The starting design is an antibody Fv modelled against mitochondrial Cx9C motif-containing protein 4 from Yarrowia lipolytica.

Target sequence: MAEEEIDYNSQPCHAYACRIQDCLQRSGYNESKCTKLIDELYECCAKFYMSKGEDARSTSCPKPNLLKLKIQQRESKDVDAVLLEFAKK

Starting design: VH: QVQLVQSGAEVKKPGASVKVSCKASGYTLTRYNIHWVRQAPGQGLEWMGYIDPEDGETKYAQNFQDRVTMTRDTSISTAYMELSRLRSDDTAVYYCARRRRFNLINPPAYWGQGTTVTVSS VL: DIVMSQSPSSLSASVGDRVTITCKSSQSLLDSDVDVYDLAWYQQKPGKSPKLLIYWSSFLYSGVPDRFSGSGSGTDFTLTISSLQPEDFATYYCQQDYSGWTFGQGTKLEIK

Co-folded model of the target and the binder:
Amino acid sequence: MAEEEIDYNSQPCHAYACRIQDCLQRSGYNESKCTKLIDELYECCAKFYMSKGEDARSTSCPKPNLLKLKIQQRESKDVDAVLLEFAKK
Amino acid sequence: QVQLVQSGAEVKKPGASVKVSCKASGYTLTRYNIHWVRQAPGQGLEWMGYIDPEDGETKYAQNFQDRVTMTRDTSISTAYMELSRLRSDDTAVYYCARRRRFNLINPPAYWGQGTTVTVSS
Amino acid sequence: DIVMSQSPSSLSASVGDRVTITCKSSQSLLDSDVDVYDLAWYQQKPGKSPKLLIYWSSFLYSGVPDRFSGSGSGTDFTLTISSLQPEDFATYYCQQDYSGWTFGQGTKLEIK
């Protein structure tokens, strides 16, 4: 019998999650030094949901409602207008 | 409001160098790459390369690899493009534009106003 | 390098016309991680910087009139203006954003 397992390398946006983990390890888990990479993950996940629909899932992405909240909590000067429009819906 | 404001027009002789500045406001310079694109009179858009202002890493288009230098000064939120050994066919409008370094949602929607560089003997 | 071939090089049309501009890339522009095409369309008027119209082949940028639309997949992409307005006479460029940047040579849209 073949066992089913999750291939994390094939999950949408997995590489962005890996870059964040690398940054956190190098910075002693100081998230403030990794904000650019965290925002890049949020942008990848928004792109994923805009393309595939909000019923789609990736192990590397927050669910749509949490992602929208995270985007809304960012300073607007550092958030692209396309991302803000996604978060409003 | 995001703005990219470029330095003024330049007139140069062949063999000289030119350095164009691009001052960013309304956002944090180090969060986006700065791309440089030029447009000769009556011609299309030609990509020159980009700089990541966070660490200063650059990628240059092959045609410019040995003549272009891109730098930045994060303390004044400014990126620079310098083109050396100028030729008459370097006469163009030079634009800066911002974009994140990865294939992400932020298309290059914000461009500087352009800097006219004229190279004539 | 990804080559972008744009057609036609120029086009004459009247206010109210429907126009179509095509763009072909030398390789697929698909970001398979998120299933989007890294293809943008720009409008440029003389003396002005390019203005973004469409990103990811078919997404309308904020503030752009909905008479502009984009379509296509893989290597073949289209910009359509459903009913030309006087302010639409300009030069249009496609751009791949997949690996570096490459622009099509442009399409000049002129008044007939």

Heavy-chain CDR-H3 lies against the target's helices around Tyr16 and Glu43, while CDR-H1 reaches its loop at Asp78. The light chain covers target Lys47 through Lys52, and both chains touch target Val82. Numbering runs sequentially along each chain, following no antibody scheme.

All structures and binding outcomes here are computed; none has been measured. Each step alters the parent sequence, meaning the best design so far.

Step 1. Is the light-chain Asp35Leu variant a weaker or stronger partner for the target?

Result: Weaker, by prediction. In CDR-L1, Asp35 forms a salt bridge with target Lys52 and a backbone hydrogen bond to target Ser51. Leucine cannot keep the charge pairing, but the variant has no reliable pose to confirm that as the cause.

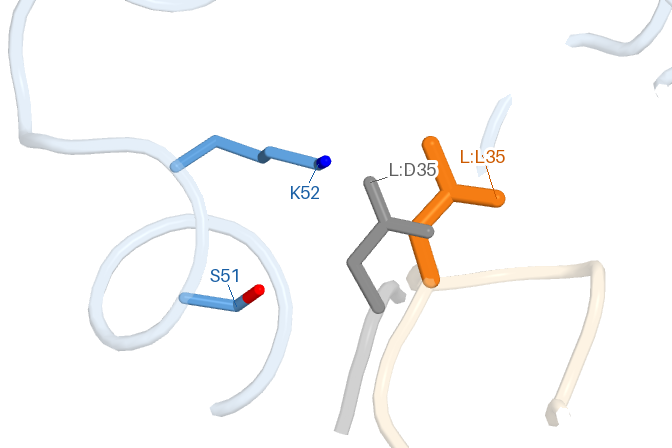
Light-chain Asp35Leu beside target Ser51 and Lys52, with the old side chain gray, the new one orange and target residues blue. Each close-up shows one of several predicted models, with close polar atoms joined by dashes; the text counts only contacts that most of the models share.

Step 2. What does heavy-chain Tyr32Asn do to the interaction?

Result: It is predicted to loosen it. This CDR-H1 tyrosine only grazes target Asp78, Val79 and Asp80, and the variant cannot be placed with confidence, so contacts leave the loss unexplained.

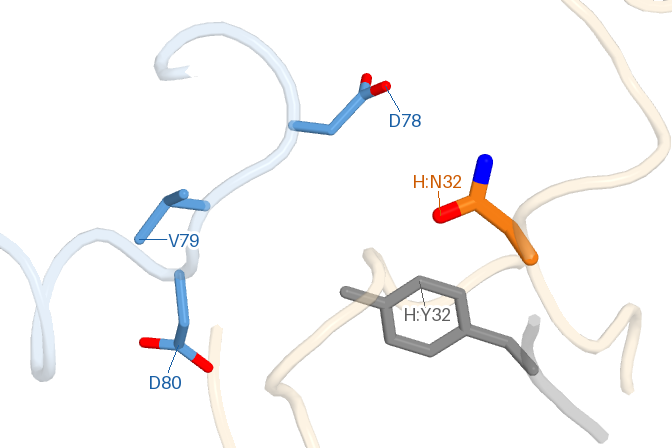
Heavy-chain Tyr32Asn with target Asp78, Val79 and Asp80.

Step 3. What happens to affinity when heavy-chain Ile105Ser is introduced?

Result: Predicted affinity falls. Ile105, in CDR-H3, rests against target Glu43 and Val82. Small, polar serine probably fills that space poorly, though its placement is uncertain.

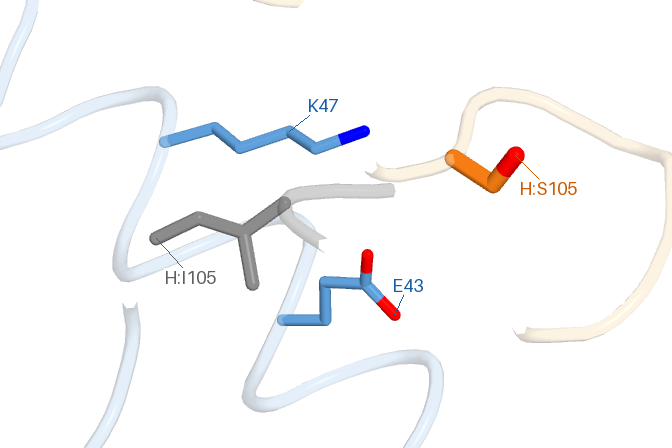
Heavy-chain Ile105Ser near target Glu43 and Lys47, with the old binder overlaid on the new pose.

Step 4. Weaker or stronger: the binder with heavy-chain Phe102Ser + Pro108Leu + light-chain Val34Phe + Tyr61Ala?

Result: Weaker, as modelled. In the parent sequence, heavy-chain Phe102 meets target Tyr16, Arg19 and Glu40, while Pro108 has no steady partner. Light-chain Val34 touches target Lys47 and Phe48, and light-chain Tyr61 touches target Val82. No dependable pose emerges, and no single substitution can be blamed.

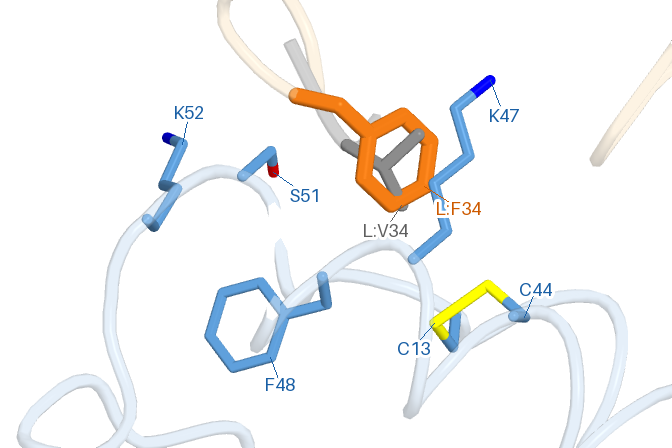
Light-chain Val34Phe among target Cys44, Lys47, Phe48 and Ser51.

Step 5. Would you expect heavy-chain Phe102Gln + light-chain Asp33Val + Trp56Gln + Phe59Trp to help the binder engage?

Result: No, it is predicted to hinder engagement. Light-chain Asp33 hydrogen-bonds to the backbone of target Cys13, which a valine side chain cannot do. In CDR-L2, Trp56 and Phe59 cover target Met50. Disturbing these contacts, or those of heavy-chain Phe102, could matter, but the new arrangement is unresolved.

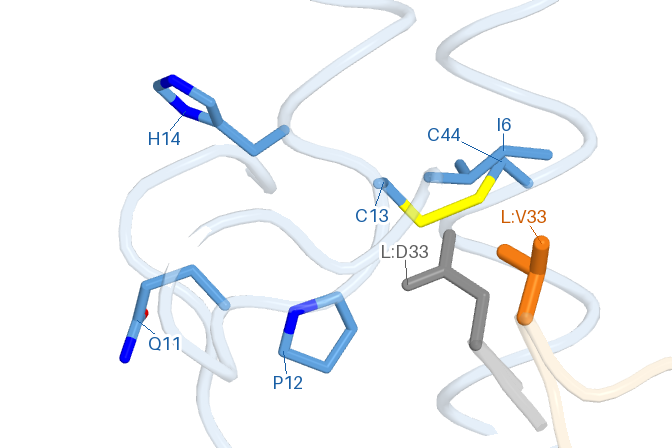
Light-chain Asp33Val near target Pro12, Cys13 and His14.

Step 6. True or false: with heavy-chain Phe102Ser + Asn103Gly + Ile105Phe, the binder no longer binds as well as the parent sequence?

Result: False; predicted binding is about the same. These CDR-H3 changes remove the ring beside target Tyr16, add one at the position facing target Val82, and put flexible glycine where the backbone bonds to target Lys47. Gains and losses may cancel, but the pose is too uncertain to tell.

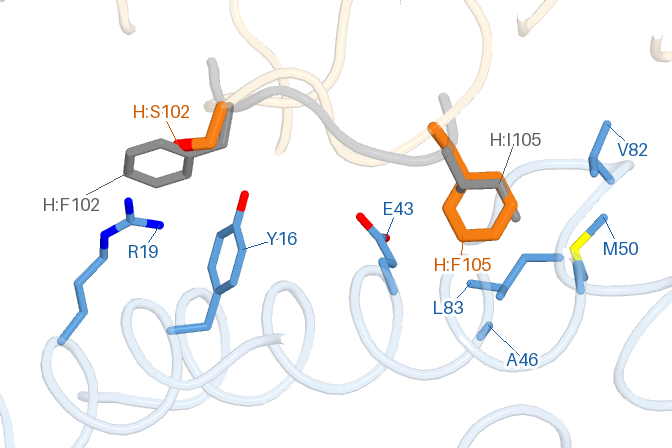
Heavy-chain Ile105Phe + Phe102Ser with target Tyr16, Arg19, Glu43, Met50 and Val82.

Step 7. Does heavy-chain Leu104Tyr + Tyr110His + light-chain Val34Tyr + Tyr61Trp make a weaker or stronger partner?

Result: Weaker, the model suggests. Heavy-chain Leu104 nestles among target Tyr16, Glu40, Glu43 and Cys44, whereas heavy-chain Tyr110 makes no lasting contact. Leu104 and both light-chain residues give way to bulkier side chains, so crowding is plausible, although no trustworthy pose shows it.

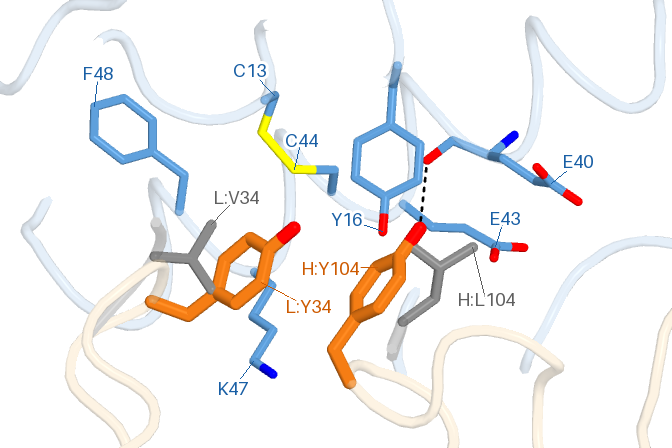
Heavy-chain Leu104Tyr + light-chain Val34Tyr with target Tyr16, Glu43, Cys44, Lys47 and Phe48.

Step 8. What does heavy-chain Tyr32Asn + Asp52Tyr + Asn106Arg do to the interaction?

Result: Nothing notable; the predicted interaction holds. Tyrosine cannot keep the salt bridge from CDR-H2 Asp52 to target Lys36, but arginine might pair with target Asp80, which Asn106 touches. Tyr32Asn alone is unfavorable, so its companions seem to compensate; without a firm pose, the mechanism stays open.

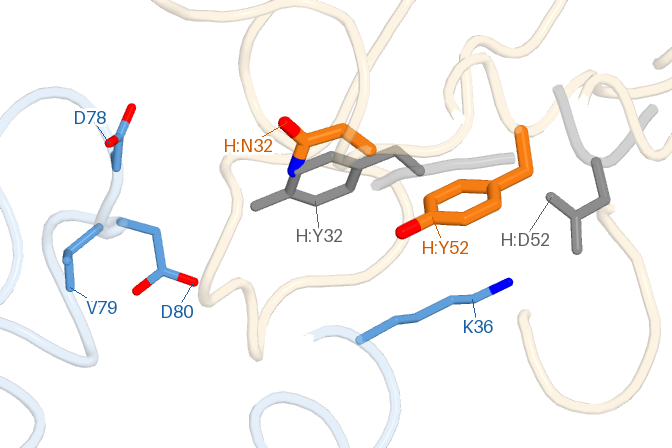
Heavy-chain Tyr32Asn + Asp52Tyr with target Lys36, Asp78, Val79 and Asp80.

Step 9. What happens to affinity with heavy-chain Phe102Ser alone?

Result: Predicted affinity rises slightly, and this becomes the parent sequence. Phenylalanine lies against target Tyr16, Arg19 and Glu40; serine merely brushes Tyr16. Lost contacts do not explain a gain, though a large nonpolar ring may be of little use on this partly charged patch.

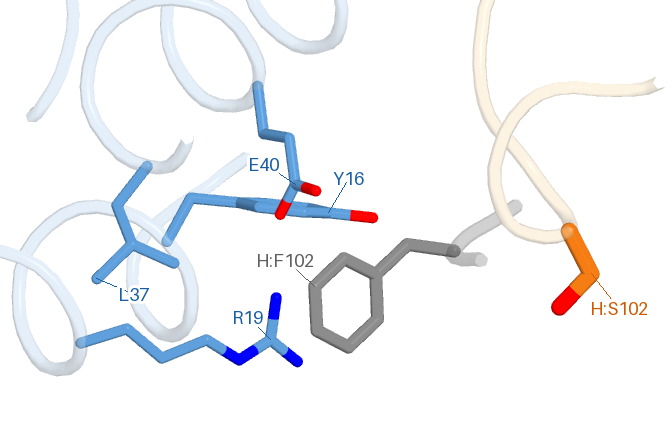
Heavy-chain Phe102Ser with target Tyr16, Arg19, Leu37 and Glu40.

Step 10. Weaker or stronger: the binder with heavy-chain Tyr27Trp + Arg31Asn + Ile105Pro + light-chain Trp56Gln?

Result: Weaker, by prediction. Heavy-chain Tyr27 only skims the target, but Arg31 forms a salt bridge with target Asp39 that asparagine cannot. Proline may distort CDR-H3 beside target Val82, and glutamine removes the light-chain ring covering target Lys47 and Met50. With the pose unsettled, any of these could contribute.

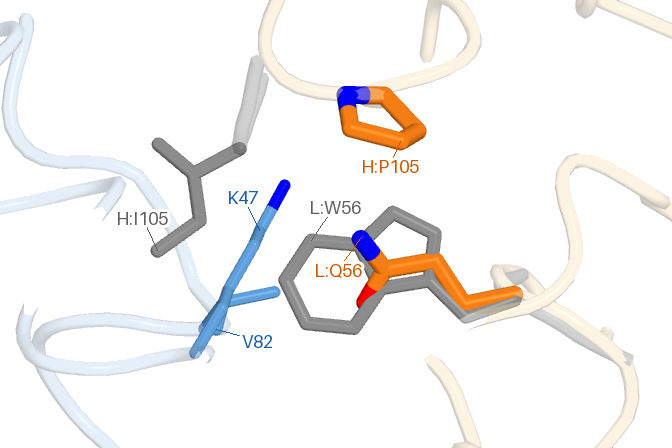
Heavy-chain Ile105Pro + light-chain Trp56Gln near target Lys47 and Val82, with the old binder overlaid on the new pose.

Step 11. Would you expect light-chain Val34Phe alone to help the binder engage?

Result: Yes, it is predicted to help, and it is carried forward. Phenylalanine keeps valine's contacts with target Lys47, Phe48 and Ser51 and also reaches Cys44, probably filling the space along this helix better. Heavy-chain Leu104 exchanges target Glu40 for Lys47, while heavy-chain Thr30 loses its bond to target Lys36. The loss in step 4 therefore probably involves Pro108Leu, Tyr61Ala or the combination.

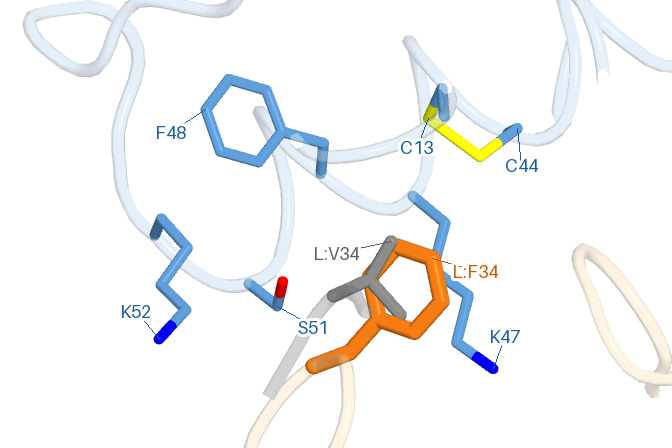
Light-chain Val34Phe with target Cys13, Cys44, Lys47, Phe48 and Ser51.

Step 12. True or false: with heavy-chain Thr28Arg, the binder no longer binds as well as the parent sequence?

Result: True, it is predicted to bind less well. In CDR-H1, Thr28 hydrogen-bonds to target Asp78 through both backbone and side chain. Arginine replaces these with a salt bridge. Other polar contacts appear, but heavy-chain Leu104 lets go of target Lys47. A short hydrogen-bonding residue seems to suit this loop better than a long, charged one.

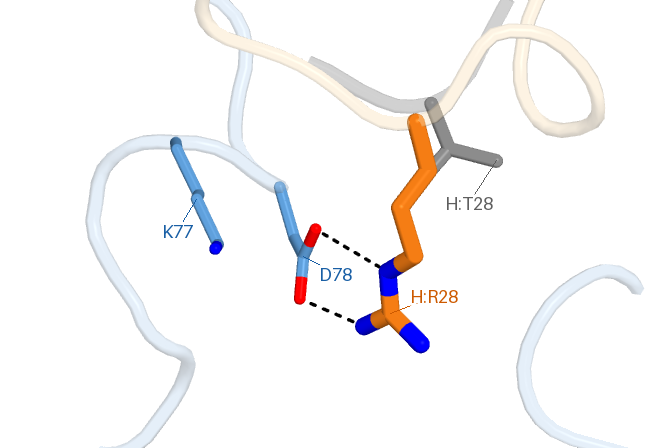
Heavy-chain Thr28Arg with target Lys77 and Asp78.

Step 13. Does heavy-chain Asn103Gly + Ile105Phe + light-chain Tyr61Ala + Ser99Asp make a weaker or stronger partner?

Result: Probably weaker, as modelled. Heavy-chain Phe105 only grazes target Lys47, giving up isoleucine's hold on Glu43 and Val82. Light-chain Ala61 also loses target Val82, while the other substituted positions have little or no contact either way. Uncovering that hydrophobic valine from both sides may be the cost.

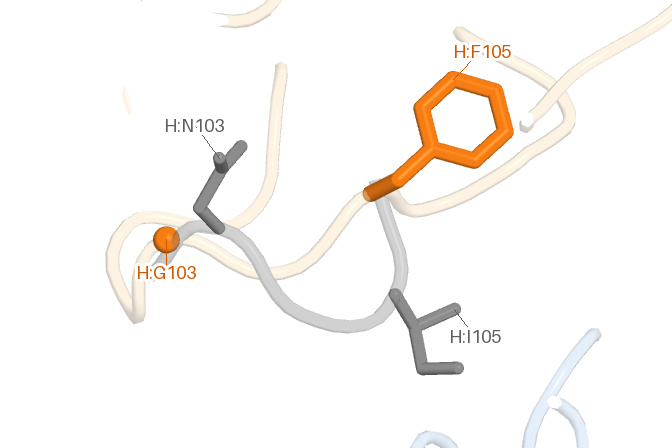
Heavy-chain Ile105Phe + Asn103Gly, with the old binder overlaid on the new pose and no target residue near enough to draw.

Step 14. What does heavy-chain Leu29Phe + Ala109Ile + light-chain Asp35Asn + Trp101Phe do to the interaction?

Result: It tightens the predicted interaction, and all four join the parent sequence. None of the new residues steadily touches the target, and light-chain Asn35 gives up the salt bridge to target Lys52. Yet heavy-chain Arg100, Ile105 and Asn106 gain packing against target Asp80, Leu83 and Val82, respectively. The group may act indirectly by reshaping CDR-H3. The lost bridge is tolerated here, so charge alone may not explain step 1.

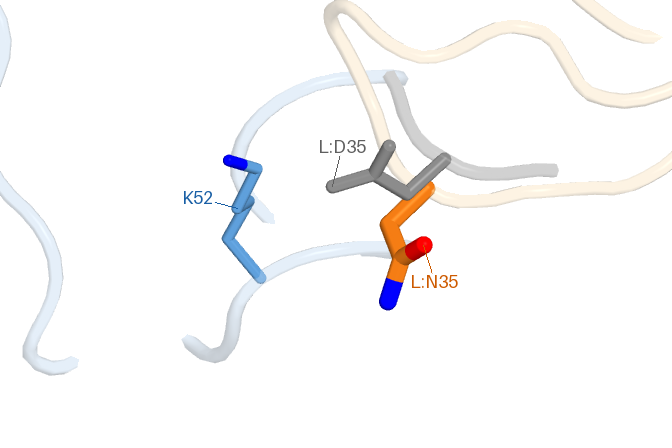
Light-chain Asp35Asn with target Lys52.

Step 15. What happens to affinity with heavy-chain Ile105Phe + Pro107Phe + light-chain Asp97Ser?

Result: Computed affinity rises, and all three are kept. Heavy-chain Phe105 retains target Glu43, Lys47, Val82 and Leu83 and adds Ala46 and Met50. Heavy-chain Phe107 brushes target Val82, which Asn106 releases, and light-chain Ser97 makes no steady contact. The ring at 105 plausibly fills a largely hydrophobic hollow, but it is never tested alone, and steps 6 and 13 suggest its value depends on the accompanying substitutions.

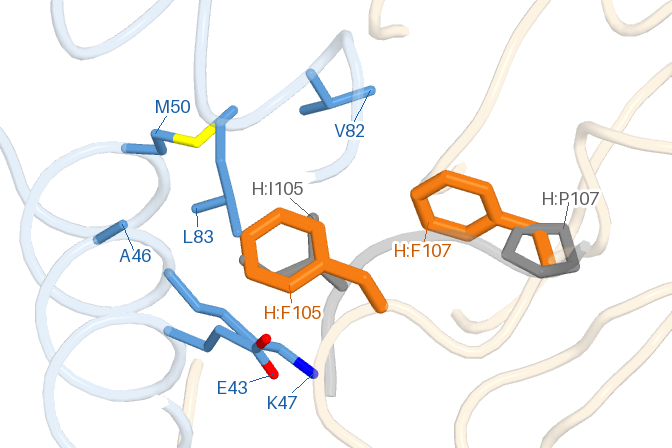
Heavy-chain Ile105Phe + Pro107Phe with target Glu43, Ala46, Lys47, Met50, Val82 and Leu83.

Step 16. Weaker or stronger: the binder with heavy-chain Thr28Lys + Arg100Val + Arg101Ala?

Result: Far weaker, by prediction. Valine forfeits the salt bridges from CDR-H3 Arg100 to target Glu43 and Asp80, and Lys28 keeps only the backbone bond to target Asp78. Ala101 removes a like charge near target Lys36 and makes new contacts, but heavy-chain Leu104 and Phe105 lose some packing. The missing bridges are a likely contributor, though not an isolated one.

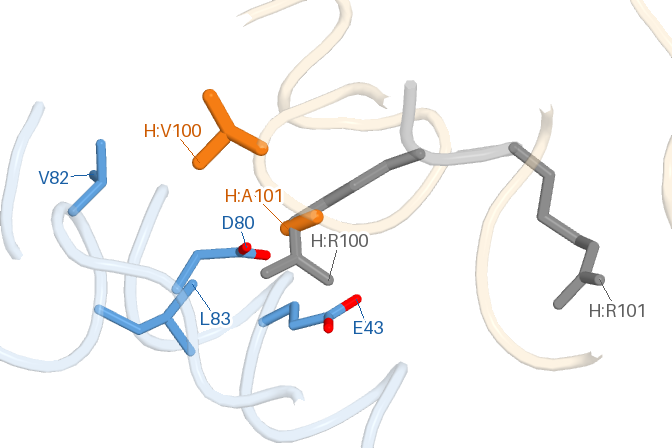
Heavy-chain Arg100Val + Arg101Ala near target Glu43, Asp80, Val82 and Leu83, with the old binder overlaid on the new pose.

The best design overall comes from step 15. It carries heavy-chain Leu29Phe + Phe102Ser + Ile105Phe + Pro107Phe + Ala109Ile and light-chain Val34Phe + Asp35Asn + Asp97Ser + Trp101Phe. It is predicted to bind far better than the start, with moderate confidence in the modelled interface.

Final design: VH: QVQLVQSGAEVKKPGASVKVSCKASGYTFTRYNIHWVRQAPGQGLEWMGYIDPEDGETKYAQNFQDRVTMTRDTSISTAYMELSRLRSDDTAVYYCARRRRSNLFNFPIYWGQGTTVTVSS VL: DIVMSQSPSSLSASVGDRVTITCKSSQSLLDSDFNVYDLAWYQQKPGKSPKLLIYWSSFLYSGVPDRFSGSGSGTDFTLTISSLQPEDFATYYCQQSYSGFTFGQGTKLEIK

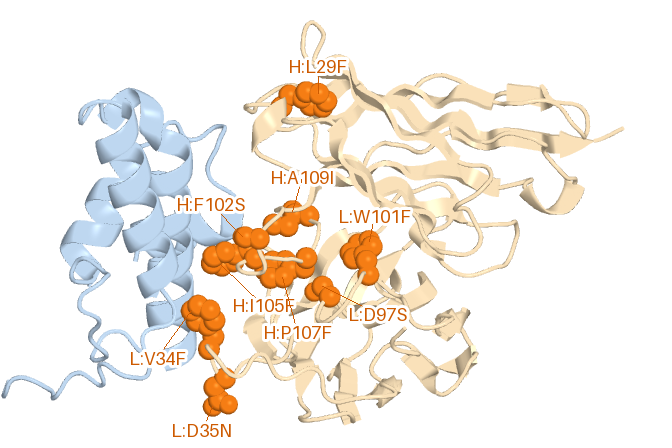
The whole final complex, with the target pale blue, the binder pale orange and side chains that differ from the start as orange spheres.

For this target, the predictions favor hydrophobic coverage of its helix from Glu43 to Met50 and of nearby Val82 and Leu83. Phenylalanine at light-chain 34 has the clearest individual support. Leucine at heavy-chain 104, a large nonpolar residue at heavy-chain 105, and aromatics at light-chain 56 and 61 complete that surface, while a small serine suffices at heavy-chain 102.

Around this core, they favor matched polar partners: heavy-chain Arg100 for target Glu43 and Asp80, heavy-chain Thr28 and Arg31 for target Asp78, and light-chain Asp31 for target Lys47. They disfavor long basic residues at heavy-chain 28, serine at heavy-chain 105, leucine at light-chain 35 and heavy-chain Tyr32Asn on its own. On the weaker evidence of grouped substitutions, they also argue against removing heavy-chain Arg100 or uncovering target Met50 and Val82.